The starting design was a nanobody modelled against a DUF6915 domain-containing protein, with all three of its CDR loops on the target. Nothing was measured at the bench: every structure and outcome described here came from prediction.

Target sequence: MNPYHHALSSAQKFGGIVDDYLPIHQWFDESKAFFPDFRHRALRHHAEGIFLCERLFGATITNSDDREISTRFIGEQHVKEDLGRIPTVQDWLSCLAPERWMLTAGGARENKKSTDRDKDRSVGPVSSSLLQGYKHDNTSG

Starting nanobody: QLQLVESGGGLVQAGGSMRLSCAASRNIYYDTMGWHRQAPGKQRELVAKIRFSVTKYADSVKGRFTISRDNTKNTVYLQMNSLKVEDTAVYYCAAYEHMFNREYWGQGTQVTVSS

Predicted starting complex, target first:
């Protein structure tokens, strides 16, 4: 599906208009600039891509009907419409064969231990004059 | 990491028009952008905000003010028509960065509407 058809499907499902959803669906398909075929989806069409979408667009968007729509639900819709499922990055990379350059960090270093790095980010409602209609006062969480 | 610089303010007669600009130091496509104002002795209030296709306006400016943006120039505009003396305020550009939950403000530009 192209981004317009995904956005039309979002408007039918969540209300509002196509333009409310088009930026999210275009974001998922921007990887087409790098790959002219289905492989472009390996970059963003997965659970981790939906998480990144939520980070980039926030937990919700407000549509033209003044309704808050879950960004996660929109992202899940896009990926399911294209693939019939929501794979992980690991599912996409399951056939990747390691190459020497992938395994040797820093050139001369022979580091055989891979350590995952925590990514700790503060995620939650933030009091902002731009997120509320007026001077807001809530945020007890 | 995001700098906002307002321009276009000044003195205008009631009934006149003015356009404010807000230049951002980076791409603002994913941000919520907005204009606030603070009149003397009053609290700062939201005037207008824009995110993608969705705009919102304070009731006091609906039909007179229009927020817009040009993502190729990283610039947000506030077109103010049918200006009233009550619109006299310092106008501030603001941005909300959703990825990191950060809010940024410009220095403000004075708009003075004379009768």
């Amino acid at each position: 599906m192209n981004p317009y058809h995904h956005a039309l499907s979002s408007a039918q499902k969540f209300g509002g208009i196509v333009d409310d959803y088009l930026p999210i669906h275009q974001w998922f398909d921007e990887s087409k600039a790098f790959f002219p075929d289905f492989r472009h989806r390996a970059l963003r069409h997965h659970a981790e891509g939906i998480f990144l979408c939520e980070r980039l667009f926030g937990a919700t968007i407000t549509n033209s009907d003044d309704r808050e729509i879950s960004t996660r639900f929109i992202g899940e819709q896009h990926v399911k419409e294209d693939l019939g499922r929501i794979p992980t990055v690991q599912d996409w990379l399951s056939c990747l064969a390691p190459e020497r350059w992938m395994l040797t960090a820093g050139g001369a270093r022979e580091n055989k231990k891979s350590t995952d790095r925590d990514k700790d980010r503060s995620v939650g409602p933030v009091s902002s004059s731009l997120l509320q209609g007026y001077k807001h006062d809530n945020t007890s969480g | 990491q995001l700098q906002l610089v307002e321009s276009g303010g000044g003195l205008v007669q009631a009934g006149g028009s003015m356009r404010l600009s807000c230049a951002a130091s980076r791409n603002i496509y994913y941000d919520t952008m907005g204009w606030h104002r603070q009149a003397p002795g009053k609290q700062r209030e939201l005037v207008a905000k824009i995110r993608f296709s969705v705009t919102k306006y304070a009731d006091s400016v609906k039909g007179r003010f229009t927020i817009s943006r040009d993502n190729t120039k990283n610039t947000v505009y506030l077109q103010m028509n049918s200006l009233k003396v009550e619109d006299t305020a310092v106008y501030y550009c603001a941005a909300y960065e959703h990825m990191f939950n950060r809010e940024y403000w410009g220095q403000g530009t004075q708009v003075t509407v004379s009768s």

Residues are numbered sequentially along each chain, not by an antibody scheme. The binder's Y30, R51, F52 and H98 gathered around F57 in a target helix, while the backbone of binder M99 hydrogen-bonded to nearby target R55. On a target loop, L130 lay against the binder's T32, H36, K49, A94 and Y96. Polar links included binder S53 to target D19, binder K56 to target D66, and binder E103 to target S128 and S129.

## Round 1: E103L

Predicted binding deteriorated after E103L. This CDR3 glutamate had hydrogen-bonded to target S128 and S129, and the variant could not be placed reliably. A leucine side chain cannot accept bonds from serine hydroxyls, which may explain the loss.

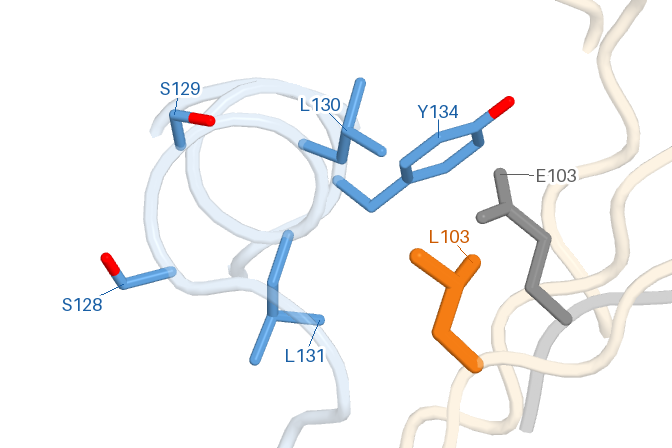
E103L near target S128, S129 and L130, with the old side chain gray, the new one orange and target residues blue. Dashes in these pictures mark polar contacts in a single prediction; only those that persist from model to model count as bonds in the text.

## Round 2: R51L and N101Q

Together, R51L and N101Q greatly weakened predicted binding relative to the start. R51 in CDR2 had lain against target F57 and bonded to its backbone, while N101 in CDR3 had touched target V126. No dependable pose emerged. Losing arginine's hydrogen bond was a plausible cause, but neither mutation was tested alone.

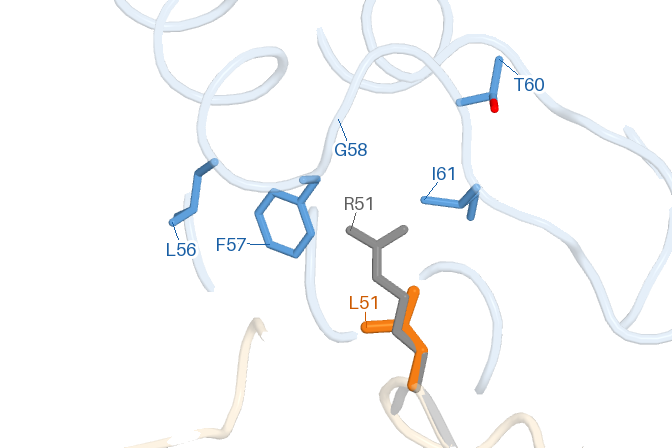
R51L laid onto the earlier pose, with target L56, F57 and G58.

## Round 3: V54L

V54L would probably have compromised binding severely. The valine, in CDR2, had only grazed target D20, T62, N63 and S64, yet the leucine variant had no trustworthy placement. Such light contacts did not explain so large an effect.

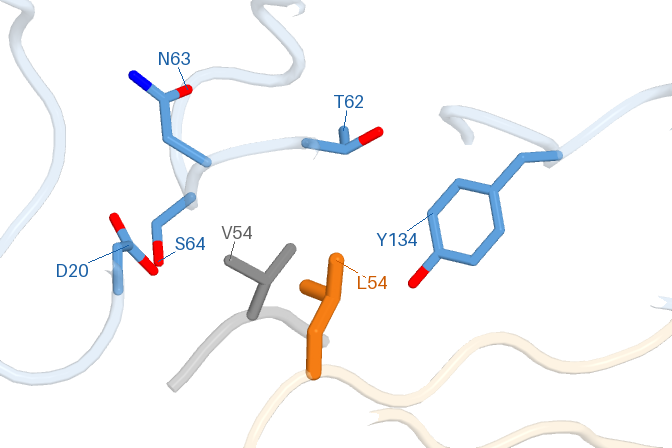
V54L beside target D20, T62, N63 and S64.

## Round 4: Y96F

The Y96F variant, modelled with the target, seemed about as good a binder as the starting design, which was retained. Both rings at this CDR3 position rested against target V126, S128, L130 and L131, suggesting that the tyrosine hydroxyl contributed little.

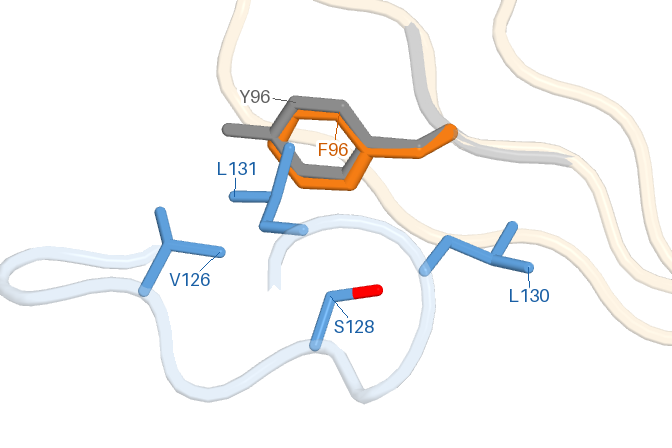
Y96F with target V126, S128, L130 and L131, the old binder laid onto the new pose.

## Round 5: H98N

Computed binding improved after H98N. In CDR3, histidine had contacted target F57, whereas asparagine reached both F57 and G58. The smaller side chain may have fitted more closely where the target helix gave way to a loop. Although binder K49 lost its hydrogen bond to the backbone of target Q132, this became the best design so far.

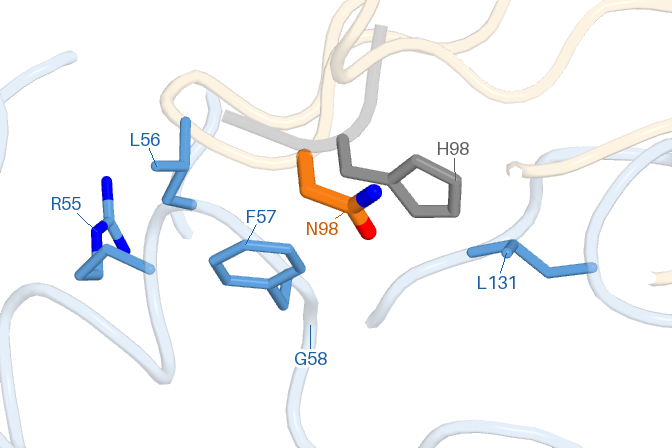
H98N beside target L56, F57 and G58.

## Round 6: Y96K

Added to the H98N design, Y96K sharply weakened predicted binding. Tyrosine had covered target V126, S128, L130 and L131, and with lysine the binder's position was uncertain. Since phenylalanine had been tolerated, the likely trouble was putting a flexible, charged chain in place of a ring beside a largely nonpolar patch.

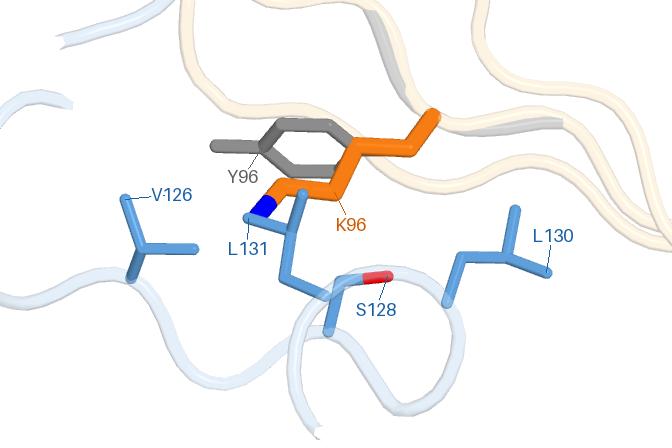
Y96K laid onto the earlier pose, with target V126, S128, L130 and L131.

## Round 7: F52W

With F52W, binding would probably have been far poorer. The CDR2 phenylalanine had nestled against target P23 and F57, and the variant yielded no convincing complex. Tryptophan is also aromatic, but its double ring may have been too bulky for this site.

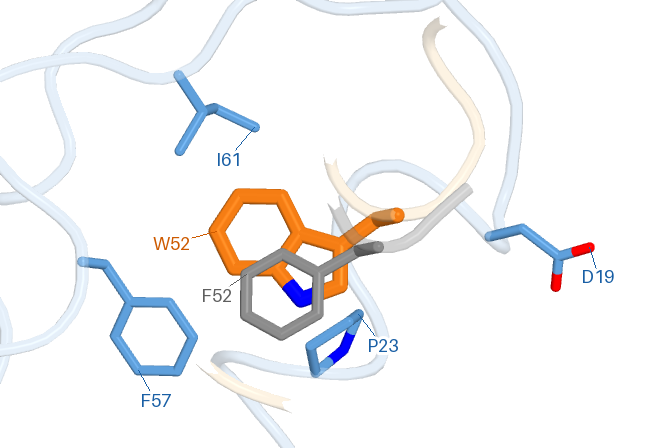
F52W near target D19, P23, F57 and I61.

## Round 8: Y29R and Y96F

Modelled in complex, the variant with Y29R and Y96F seemed comparable to the best design so far and was not kept. Y29 in CDR1 had brushed target P23 and Q26; arginine formed a salt bridge with target E30. The pose shifted, and binder F96 lacked the steady loop contacts that tyrosine had made. Binder R51 stopped packing against target F57 but bonded to the backbone of target T60, and binder V54 settled against target N63. Gains and losses may have cancelled.

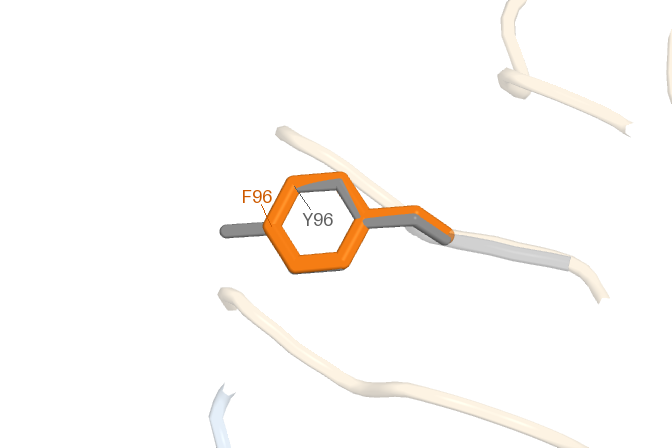
Y96F, with the old binder laid onto the new pose and no target residue close enough to draw.

## Round 9: N98L and R102K

Predicted binding deteriorated steeply after N98L and R102K, both in CDR3. Binder N98 had contacted target F57 and G58, while R102 had no lasting partner. Leucine may have suited the helix end less well than a small polar residue, but the variant's placement was unreliable and the two effects could not be separated.

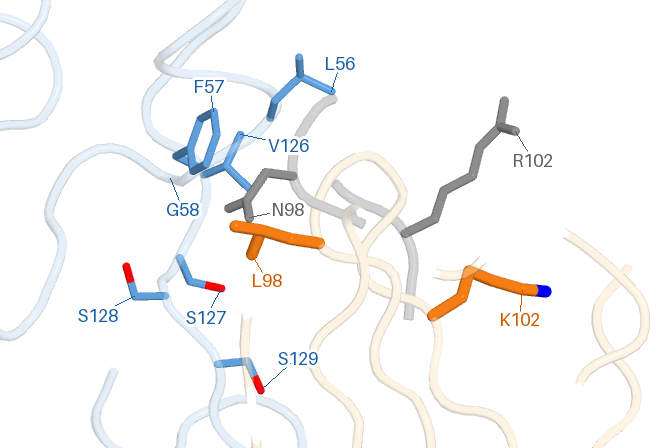
N98L and R102K, with target F57, G58, V126 and S128.

## Round 10: Y29F and Y96N

Y29F with Y96N greatly weakened modelled binding. Binder Y29 had only skimmed target P23 and Q26, whereas Y96 had lain across the loop around target L130. The new contacts could not be assigned. The result fitted a preference for a ring at position 96, although Y29F could have contributed.

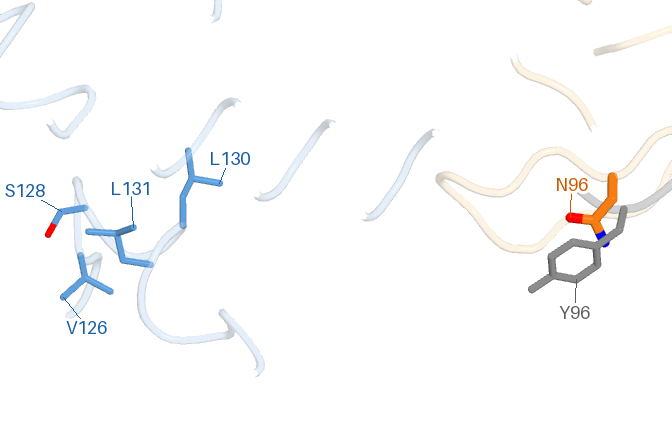
Y96N beside target V126, S128, L130 and L131.

## Round 11: Y30F and A58K

Making Y30F and A58K would probably have impaired binding badly. Y30 in CDR1 had leaned on target W27, L56 and F57, and A58 in CDR2 had made no consistent contact. The variant lacked a credible pose, and the earlier contacts did not reveal whether the missing hydroxyl or the added charge mattered.

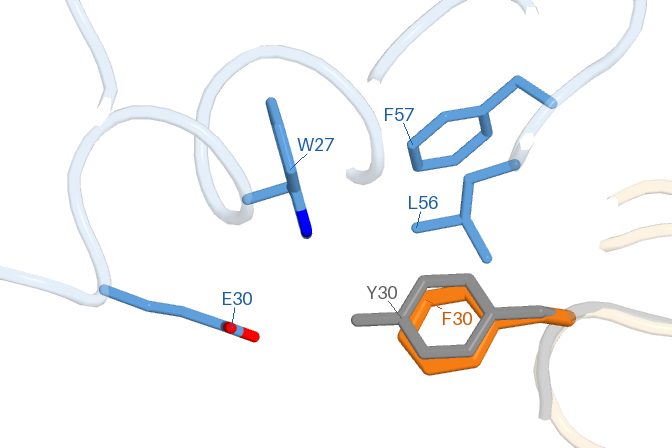
Y30F laid onto the earlier pose, with target W27, E30, L56 and F57.

## Round 12: T32V and M99W

The modelled variant carrying T32V and M99W seemed a much stronger binder and, with H98N retained, became the best design so far. In CDR1, valine kept threonine's contact with target L130, replacing a hydroxyl with a methyl group that plausibly suited leucine better. In CDR3, tryptophan preserved the backbone hydrogen bonds to target R55 and the packing against R55 and L56, but lost methionine's contact with target L52. Its broad ring may have covered the helix more effectively. Neither mutation could be credited alone.

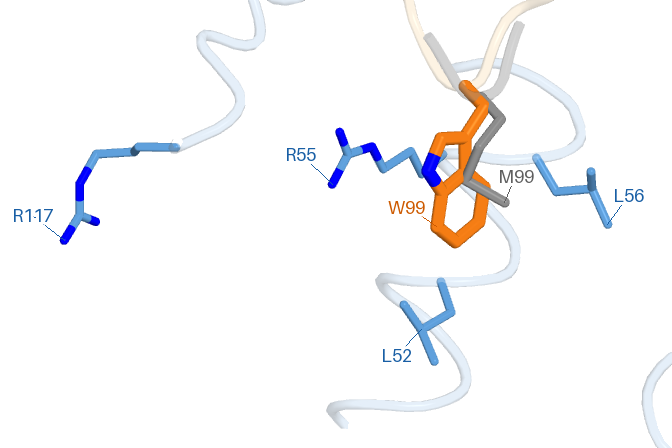
M99W near target L52, R55, L56 and R117.

## Round 13: V32I

V32I weakened the predicted binding of this updated design. Both valine and isoleucine touched target L130, so no partner was lost at that position. The extra carbon may have crowded the contact.

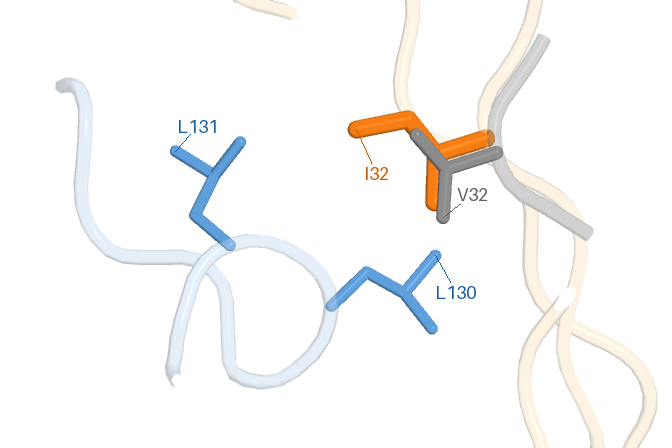
V32I beside target L130 and L131.

## Round 14: Y30K and F100Y

Y30K with F100Y reduced computed binding. In the best design so far, binder Y30 hydrogen-bonded to target E30 as well as resting on W27, L56 and F57; lysine kept only L56 and F57. In CDR3, F100 had glanced off target R55, S122 and V123, and tyrosine merely grazed R55.

Elsewhere, binder Y29 gained a hydrogen bond to target E30, and binder F52 reached target I24 and I61. However, binder R51 and S53 lost their bonds to the backbones of target L56 and D19, respectively. The new contacts apparently did not make up for the old.

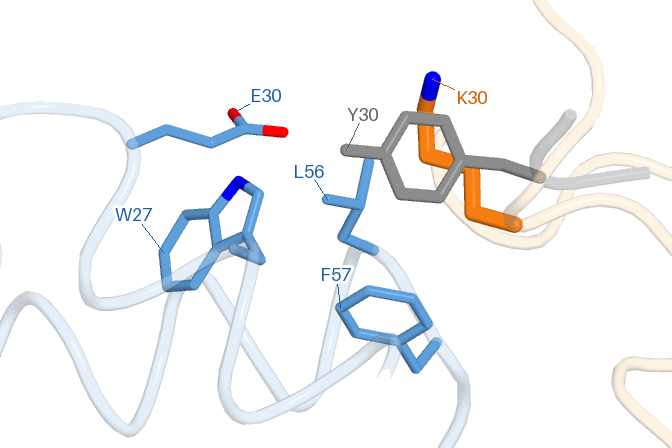
Y30K with target W27, E30, L56 and F57.

## Round 15: K56Y and Y96K

With K56Y and Y96K, binding would probably have suffered greatly. K56 in CDR2 had formed a salt bridge with target D66 and lain against Y134, while binder Y96 had met target S128, L130 and L131. No reliable arrangement was found. Y96K had already been damaging alone, so the cost of removing the salt bridge remained unknown.

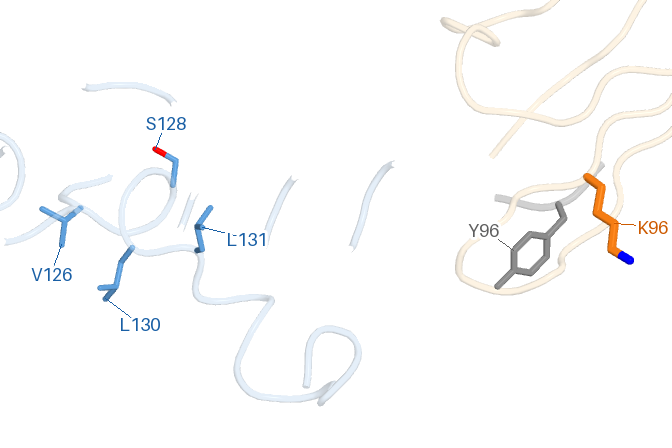
Y96K near target V126, S128, L130 and L131.

## Round 16: S53Y

The S53Y variant, as modelled, seemed a far weaker binder. The CDR2 serine had touched target D19 and hydrogen-bonded to its backbone. Tyrosine contacted target D19 and P23 but lacked that bond, suggesting that a short polar link was worth more here than a larger surface.

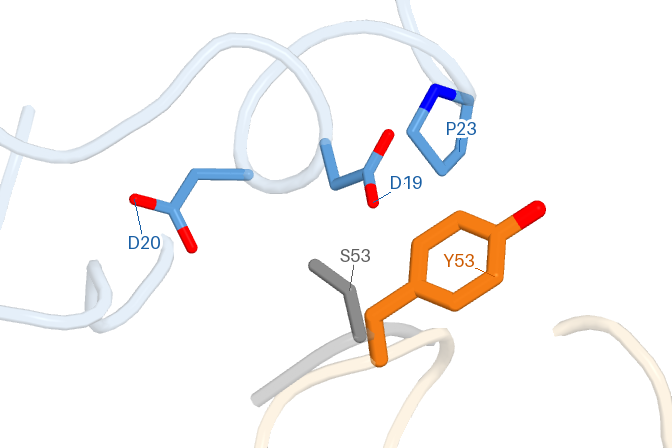
S53Y beside target D19, D20 and P23.

## Round 17: W99F

Predicted binding declined after W99F. The backbone hydrogen bonds to target R55 survived, but the side chain now lay against target L52 and R55 instead of R55 and L56. The pose moved, and binder S53 traded its bond to the backbone of target D19 for one to D20. Tryptophan's larger ring may have supported a better overall fit.

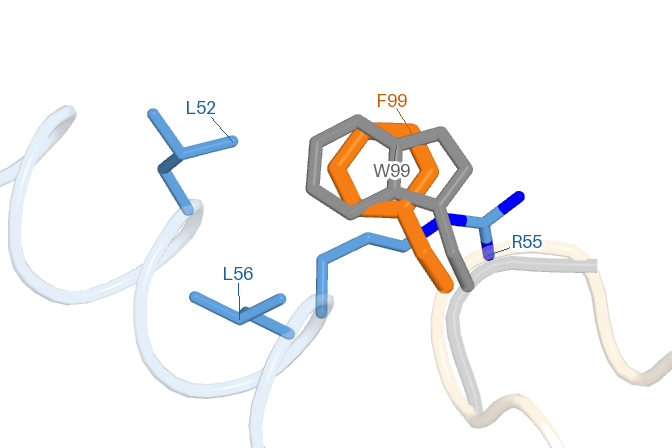
W99F with target L52, R55 and L56.

## Round 18: Y30E

Y30E greatly weakened predicted binding. Tyrosine had packed against target W27, L56 and F57 and bonded to target E30; the variant could not be positioned with confidence. Glutamate probably covered that nonpolar surface poorly and may also have been repelled by the target's own glutamate.

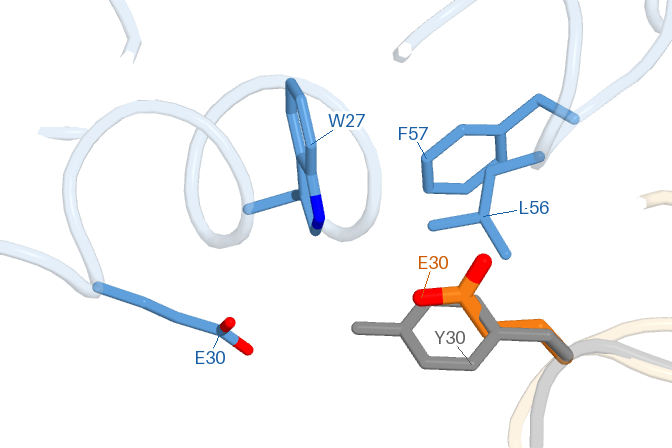
Y30E laid onto the earlier pose, with target W27, E30, L56 and F57.

## The final design and the target's preferences

The best design overall came from round 12 and carried T32V, H98N and M99W. It was predicted to bind far better than the start, with moderate confidence in the modelled interface.

Final nanobody: QLQLVESGGGLVQAGGSMRLSCAASRNIYYDVMGWHRQAPGKQRELVAKIRFSVTKYADSVKGRFTISRDNTKNTVYLQMNSLKVEDTAVYYCAAYENWFNREYWGQGTQVTVSS

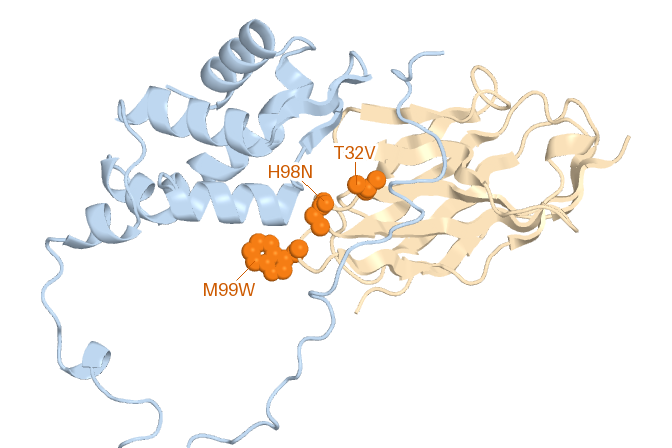
The final complex, with the target pale blue, the binder pale orange and the side chains changed by T32V, H98N and M99W as orange spheres.

Around target F57, the predictions favored aromatic side chains of particular sizes on the binder: tyrosine at 30, phenylalanine at 52 and tryptophan at 99, whose backbone held target R55. A compact asparagine suited position 98, and binder R51 supplied hydrogen bonds to the target backbone. At the loop bearing target L130, they favored valine over isoleucine at binder position 32 and a tyrosine or phenylalanine ring at 96. They also favored a small hydrogen-bonding serine at 53 and glutamate at 103, and the best design retained the salt bridge from binder K56 to target D66.

The changes to avoid, according to the predictions, were extra bulk at binder positions 32, 52, 53 and 54, a smaller ring at 99, a nonpolar residue at 103, and charged side chains in place of the rings at 30 and 96.